# Designing a minibinder for UPF0213 protein PC1_0597

How does a small protein grip a surface where charged side chains crowd around hydrophobic patches? Water already serves polar groups well, so a binder must replace the interactions it displaces. That is the problem posed by this site on UPF0213 protein PC1_0597, from Pectobacterium carotovorum subsp. carotovorum. All structures and binding effects here are computed, not measured.

Target sequence: MTEHIEHPQWYLYILRTITGALYTGITTDVSRRLNQHQTGKGAKALRGKGELTLVFHCLAGDRSNALKLEYRIKQLSKNQKERLVQDQPQTLCISDTMY

Starting minibinder, 94 residues: DHVTEKGAEQTVDIDADESPRRVLRAVLRNLRRAVRRGKRRLIIDLDADGDTSRRRINRVFDRAERLIRRFLRERRPNLTVQLTIELDSPDENQ

The two are predicted to dock like this:
């Protein structure tokens, strides 16, 4: 049987608002999701926040891994997230509490 | 649910903080809508804020995926479906 549902790769991304606030999310299409956020069609928390800048994204693998990464990244302090954004690591490891 | 249409693509944002029954009902409703409107691609985005546990979200996602697979197998529509999730992440302050 031919598969009828897509099994896309998942990405973790971080957006910055004009006030400097950071937003972490997961998606299968970073460009499409950013556009949704920017045009008021995405997350409620991002509506009315002005220009959104994609400051980080990386491959997160399957959905289970992406959800675990998203949880771990959201637990980081602002300073830790800013360091992650500065370092621009190519991958994030769930077993590594730094990233 | 919030529906956006762009050519042969339909995108729907579903509030994943609703009961699982309501979420799955919304998924099915939008699958049927996409077929009825002749869409070739449906993107279902489960939108969860900070009130819903990741364990519950993961379970709802799995149930939604199974429902989608059953629908596609039984109806055999000319439709490709993508299921996604978004979680809010407010900035942690200094």
């Amino acid at each position: 049987m031919t598969e009828h549902i897509e099994h896309p790769q998942w990405y973790l991304y971080i957006l910055r608002t004009i006030t400097g606030a950071l937003y972490t999310g997961i998606t299968t299409d970073v460009s499409r999701r950013l556009n949704q956020h920017q045009t008021g069609k995405g997350a409620k928390a991002l509506r009315g926040k002005g220009e959104l800048t994609l400051v980080f994204h990386c491959l997160a693998g399957d959905r289970s891994n992406a959800l675990k990464l998203e949880y771990r990244i959201k637990q980081l302090s602002k300073n830790q997230k800013e360091r992650l954004v500065q370092d621009q690591p190519q991958t994030l490891c769930i077993s590594d509490t730094m990233y | 649910d919030h529906v956006t249409e762009k050519g042969a693509e339909q995108t729907v944002d579903i509030d994943a903080d609703e009961s699982p029954r309501r979420v799955l009902r919304a998924v099915l409703r939008n699958l049927r809508r996409a077929v009825r409107r002749g869409k070739r691609r449906l993107i279902i985005d489960l939108d969860a804020d900070g009130d819903t546990s990741r364990r519950r979200i993961n379970r709802v996602f799995d149930r939604a995926e199974r429902l989608i697979r059953r629908f596609l197998r039984e109806r055999r529509p000319n439709l490709t479906v993508q299921l996604t999730i978004e979680l809010d992440s407010p900035d942690e302050n200094q």

Each mutant is compared with the parent sequence, meaning the best design so far.

1. Problem: The starting binder has no reliable pose, so Thr84, on its fourth strand, has no assignable contacts. What does Thr84Asn do? Solution: The mutant comes out ahead in the prediction and becomes the parent sequence. Asn84 rests against target Thr28 and hydrogen-bonds to it, which may help settle the strand in place.

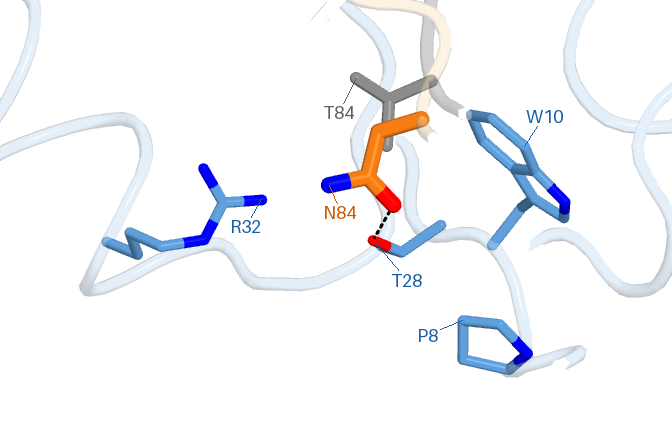
Thr84Asn near target Pro8, Trp10, Thr28 and Arg32, with the old side chain gray, the new one orange and target residues blue. Dashes in these pictures mark polar contacts in a single prediction; a bond that most other predictions lack is treated as absent in the text.

2. Problem: Binder Asp47, on the third strand, forms a salt bridge with target Arg33. Binder Leu87, on the fourth, pairs backbones with target Ile26 and touches Glu70. What follows from Asp47Ser plus Leu87His? Solution: The prediction is about level, and the parent stays. Ser47 hydrogen-bonds to Arg33, while His87 keeps leucine's contacts and adds a hydrogen bond to Glu70. Gains and losses may cancel.

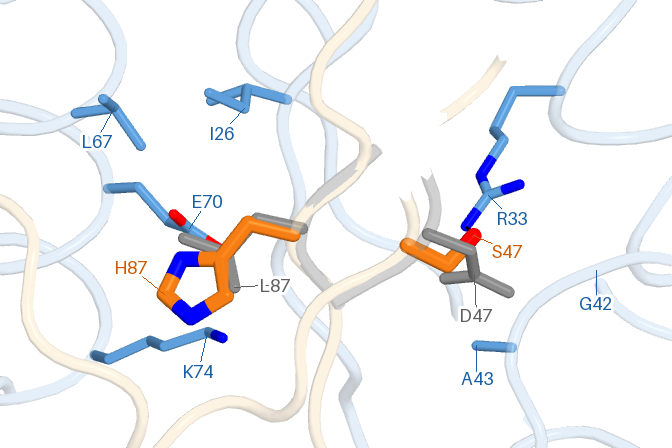
Asp47Ser and Leu87His with target Ile26, Arg33 and Glu70.

3. Problem: Phe61, on the binder's second helix, lies against target Arg63. How does Phe61Met compare? Solution: It roughly ties in the prediction and is not kept. Methionine also meets Arg63, suggesting that either hydrophobic side chain can cover the arginine's carbon stem.

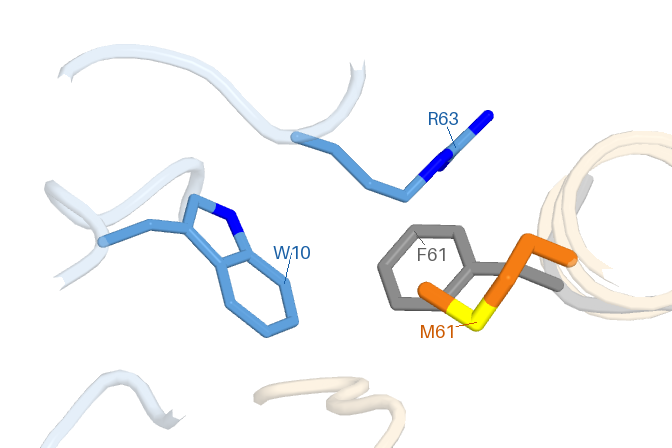
Phe61Met beside target Trp10 and Arg63.

4. Problem: Binder loop residue Asp91 pairs backbones with target Leu22, touches Tyr23, hydrogen-bonds to Thr24 and forms a salt bridge with Lys81. What happens with Asp91Ala? Solution: The prediction hardly moves, so Asp91 stays. Alanine gives up the side-chain bonds but keeps the Leu22 pairing, and new backbone hydrogen bonds to target Thr24, Lys74 and Lys81, from it and other binder residues, may compensate.

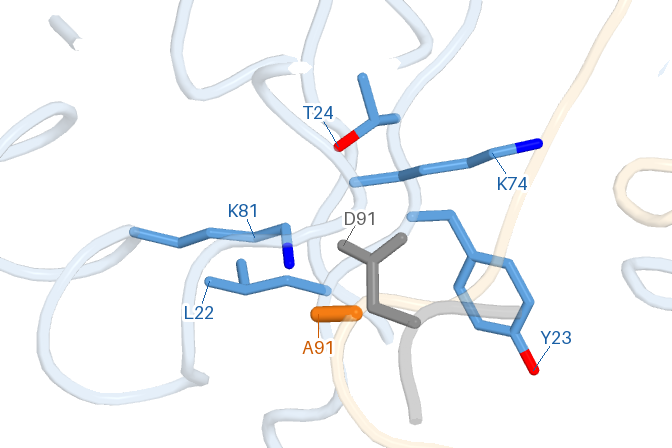
Asp91Ala among target Leu22, Tyr23, Thr24 and Lys81.

5. Problem: The binder's terminal Gln94 touches target Ala21 and Leu22 and hydrogen-bonds to the Leu22 backbone. Does Gln94Ile matter? Solution: Mutant and parent finish about even in the prediction, and the parent stands. Ile94 only grazes target Lys78, while binder Ser89 gains bonds to target Thr24 and Glu70. The tail seems able to rearrange at little cost.

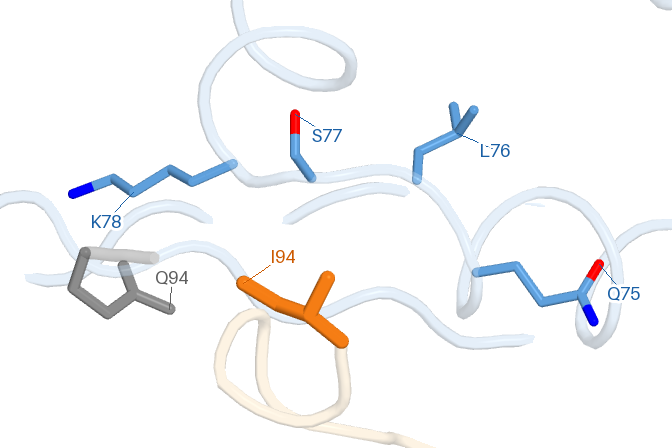
Gln94Ile near target Gln75, Leu76, Ser77 and Lys78, with the old binder laid onto the new pose.

6. Problem: Binder Asp88, on the fourth strand, hydrogen-bonds to target Tyr13 and His37 and forms a salt bridge with Arg33. Binder loop residue Glu92 has no steady partner. What do Asp88Glu and Glu92Lys do together? Solution: They come out ahead in the prediction, and both are carried forward. Glu88 keeps those polar bonds and adds packing against target Tyr13 and Leu46, while Lys92 bonds to the backbone of target Gln75. This pair alone cannot show which mutation helps.

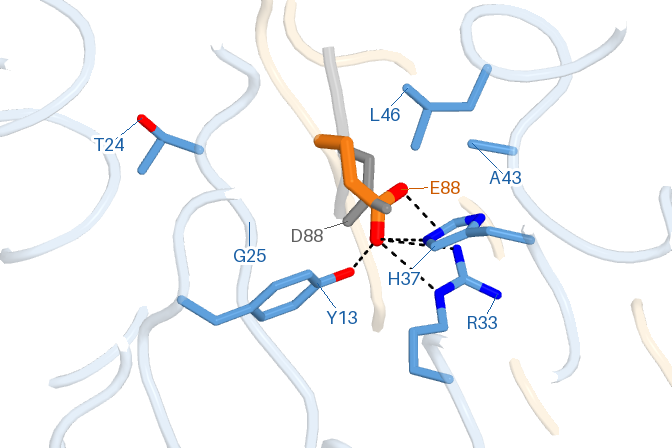
Asp88Glu among target Tyr13, Arg33, His37 and Leu46.

7. Problem: Binder Asp91 now pairs with target Leu22 and touches Lys78, without its earlier bonds to Thr24 and Lys81. What does Asp91Ala do in this setting? Solution: This time it comes out ahead in the prediction and is kept. Ala91 retains the pairing and touches Lys81, and binder Lys92 gains a backbone bond with target Leu76. An aspartate without polar partners probably pays for shedding water and gets little back.

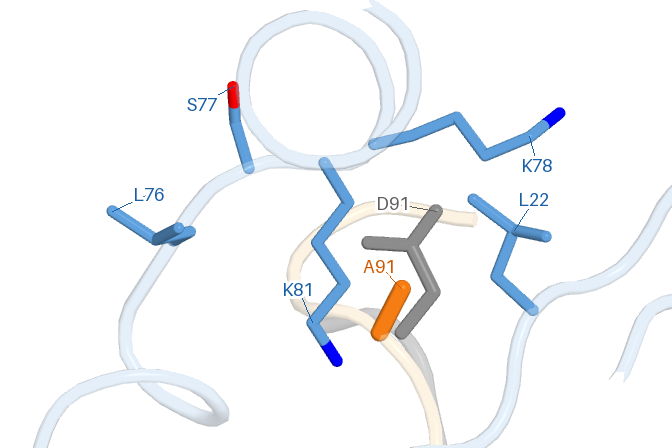
Asp91Ala with target Leu22, Leu76, Lys78 and Lys81.

8. Problem: Glu86, on the binder's fourth strand, hydrogen-bonds to target Thr27 and forms a salt bridge with Arg33. How does Glu86Leu fare? Solution: The prediction puts it ahead, and it joins the parent sequence. Leu86 loses both bonds but still lies against both residues. Leucine may cover their nonpolar parts more cheaply, especially as Arg33 has other acidic partners in binder Asp47 and Glu88.

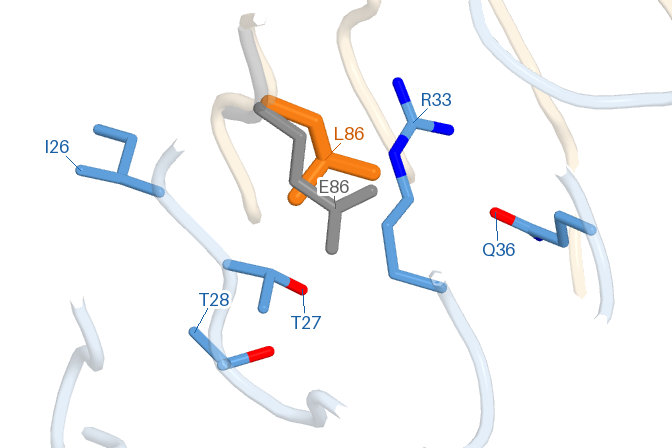
Glu86Leu beside target Thr27 and Arg33.

9. Problem: Gln82, earlier on that binder strand, touches target Glu6 and Pro8 and hydrogen-bonds to Thr28. What about Gln82Ile? Solution: It comes out far behind in the prediction and is dropped. Ile82 keeps only the Glu6 contact, suggesting that this spot needs glutamine's reach and polar tip.

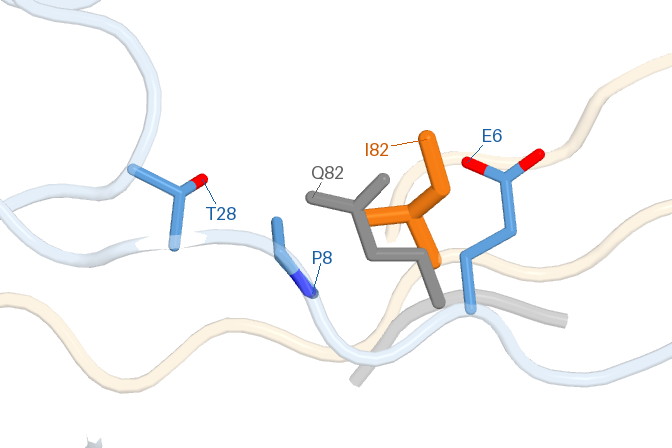
Gln82Ile with target Glu6, Pro8 and Thr28.

10. Problem: Binder Glu88 bonds to target Tyr13, Arg33 and His37 and touches Gly25 and Leu46, while binder Pro90 rests on target Tyr23. What comes of Glu88Asp with Pro90Ile? Solution: The pair falls far behind in the prediction, and neither is kept. Asp88 holds the polar bonds but packs less widely, and Ile90 touches target Tyr23 and Ala45. Either mutation could be responsible.

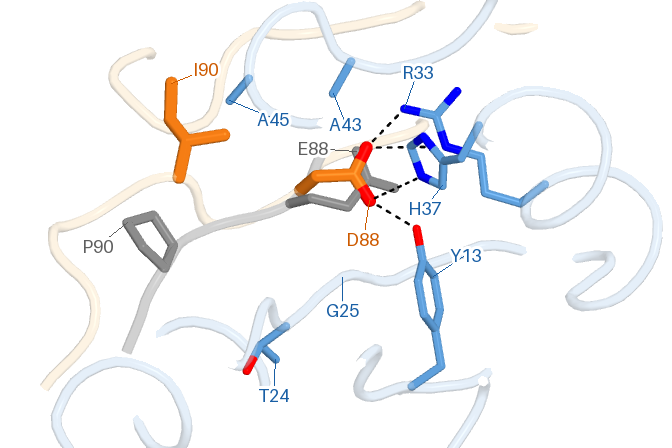
Glu88Asp and Pro90Ile near target Tyr13, Arg33, His37 and Ala45.

11. Problem: Binder Glu88 fits against target Tyr13, Gly25, His37 and Leu46. What does Glu88Asp do alone? Solution: It lands far behind in the prediction, so Glu88 stays. Aspartate keeps the hydrogen bonds and salt bridge and touches target Ala43 and Leu46, but loses the packing against Tyr13, Gly25 and His37. Glutamate's extra methylene probably lets it fill the pocket while bonding.

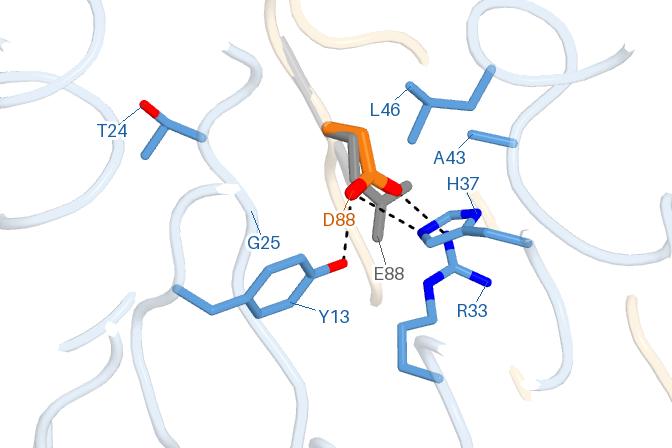
Glu88Asp among target Tyr13, Gly25, Arg33, His37 and Leu46.

12. Problem: Binder Ala91 pairs backbones with target Leu22 and touches Lys81. What does the added hydroxyl of Ala91Ser do? Solution: The mutant comes out far behind in the prediction and is set aside. Ser91 keeps those contacts, adds a hydrogen bond to the Leu22 backbone and touches target Lys78. The contacts do not explain the loss, though burying a polar group may be costly here.

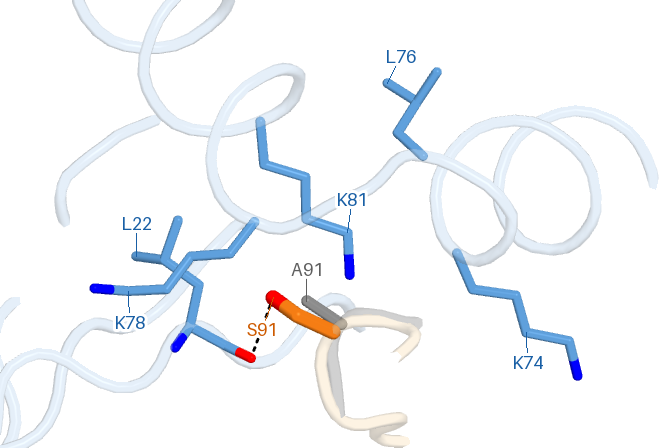
Ala91Ser with target Leu22, Lys78 and Lys81.

13. Problem: Arg41, on the binder's third strand, forms a salt bridge with target Glu6. What is the effect of Arg41Ala? Solution: The prediction places it far behind, and arginine stays. Ala41 has no lasting target contact, and binder Gln82 loses its packing against target Glu6 and Pro8. The salt bridge may hold this target loop in position.

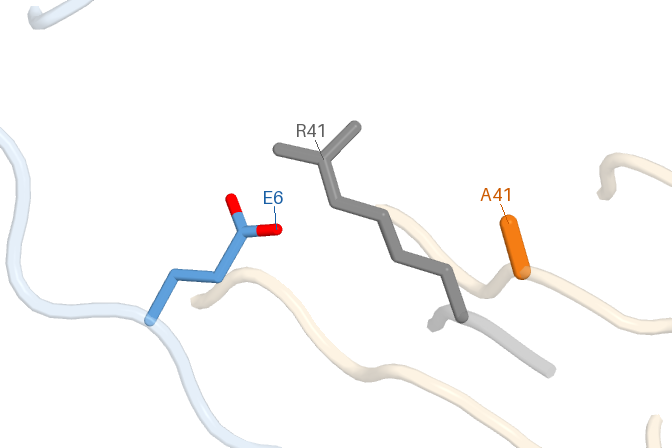
Arg41Ala beside target Glu6.

14. Problem: Asp13, on the binder's second strand, just brushes target Lys41, and Ile43, on its third, scarcely reaches target Arg32. How do Asp13Glu and Ile43Tyr fare? Solution: Together they come out behind in the prediction and are dropped. Tyr43 settles against Arg32, but Glu13 makes only glancing contacts. Binder Asp47 loses its salt bridge to target Arg33, and binder Gln82 loses packing. These losses may matter, but cannot be assigned to either mutation.

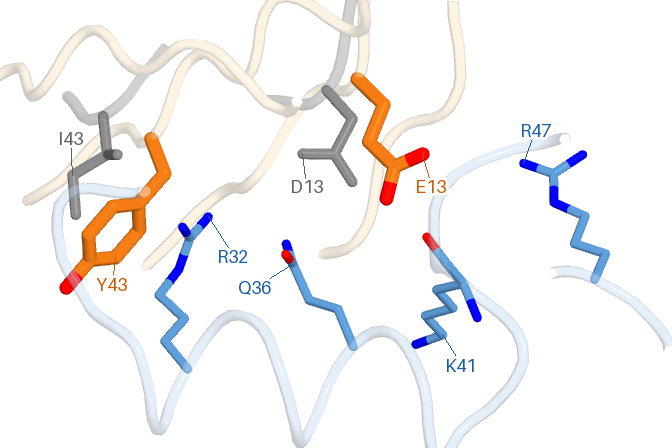
Asp13Glu and Ile43Tyr with target Arg32, Gln36, Lys41 and Arg47.

15. Problem: Binder Gln82 meets target Glu6, Pro8 and Thr28, and binder Leu87 lies against target Ile26 and Glu70. What do Gln82Glu and Leu87Thr bring? Solution: This mutant trails far behind in the prediction, leaving the parent unchanged. Glu82 keeps the Thr28 hydrogen bond but puts a negative charge near Glu6, while Thr87 retains leucine's partners. Repulsion is a plausible cause, although the smaller threonine may contribute.

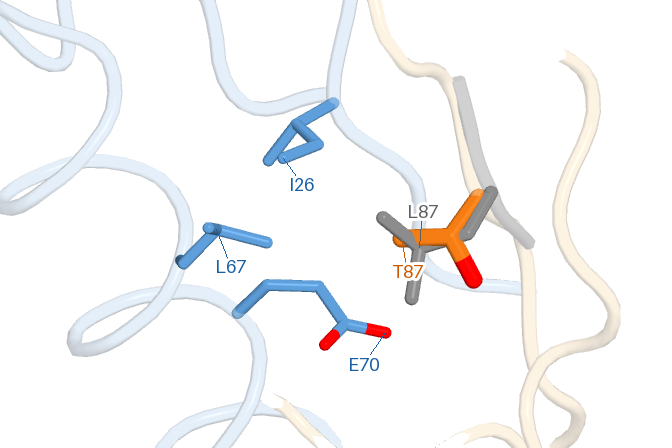
Leu87Thr with target Ile26, Leu67 and Glu70.

16. Problem: Binder Glu88 hydrogen-bonds to target Tyr13 and His37 and pairs its charge with Arg33. What happens with Glu88Gln, similar in size but neutral? Solution: It comes out far behind in the prediction and is not kept. The model can no longer place the binder reliably. Taken with the aspartate result, this suggests that the pocket needs both charge and length.

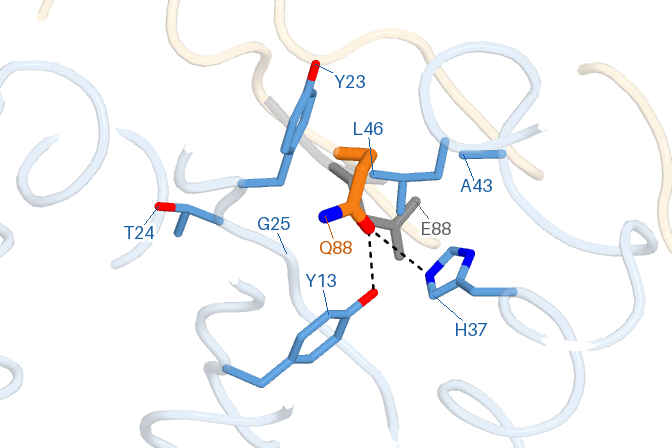
Glu88Gln with target Tyr13, Gly25, His37 and Leu46.

17. Problem: Pro90 ends the binder's fourth strand against target Tyr23. What does Pro90Ile do by itself? Solution: The prediction leaves it far behind, so proline stays. Ile90 still touches Tyr23, but binder Ile85 and Gln94 lose packing against target Arg63 and Leu22, respectively. Proline's ring may fix a backbone shape that suits the surrounding contacts.

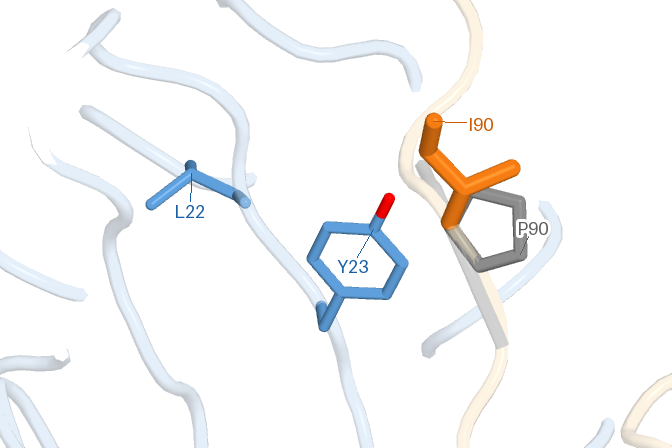
Pro90Ile beside target Leu22 and Tyr23.

18. Problem: Binder Asp13 makes only faint contact with target Lys41. How does Asp13Leu compare? Solution: It comes out ahead in the prediction and is kept. Leu13 lies against target Gln36 and Lys41, and binder Gln82 gains a hydrogen bond to target Glu6. Leucine probably suits the carbon stems of Gln36 and Lys41 better than an acid that forms no salt bridge.

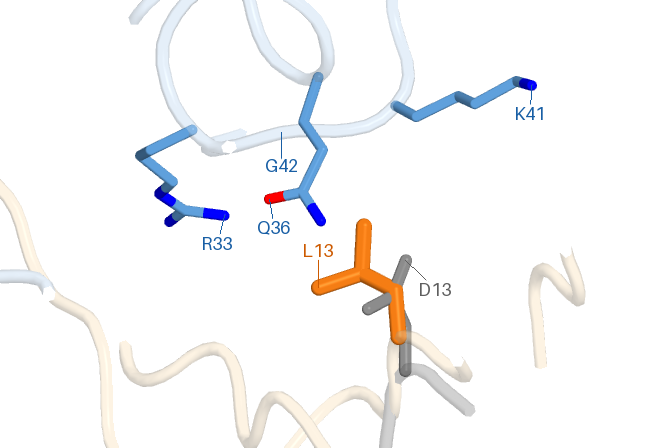
Asp13Leu near target Arg33, Gln36, Lys41 and Gly42.

The best design overall is mutant 18, which carries Asp13Leu, Thr84Asn, Glu86Leu, Asp88Glu, Asp91Ala and Glu92Lys. It comes out far ahead of the start in the prediction, with a confidently modelled interface.

Final sequence: DHVTEKGAEQTVLIDADESPRRVLRAVLRNLRRAVRRGKRRLIIDLDADGDTSRRRINRVFDRAERLIRRFLRERRPNLTVQLNILLESPAKNQ

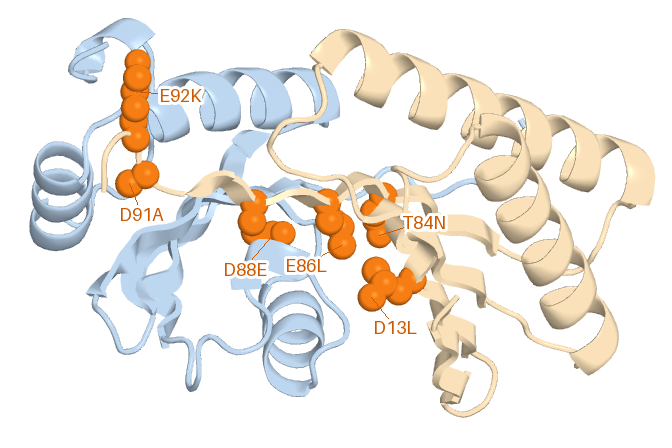
The whole final complex, with the target pale blue, the binder pale orange and side chains that differ from the start as orange spheres.

What does this target want from a binder? The predictions favor an extended strand and tail, with binder residues 87, 89 and 91 pairing backbones with target Ile26, Thr24 and Leu22. Along it, they favor glutamate at 88 for the pocket formed by target Tyr13, Arg33 and His37, neutral amides at 82 and 84 for target Thr28, proline at 90 and alanine at 91. Leucines at binder positions 13 and 86 cover the nonpolar parts of polar target residues, while binder Arg41 supplies a positive partner for target Glu6. Binder positions 61 and 94 tolerate the replacements tried.

The predictions disfavor shortening or neutralizing binder Glu88, removing the Arg41 side chain, and placing isoleucine at 82 or 90 or serine at 91. An acid at 82 is also suspect, though it is tried only alongside another mutation. Overall, they favor polar groups where both reach and partner fit, and nonpolar ones where a polar group would earn too little for leaving water.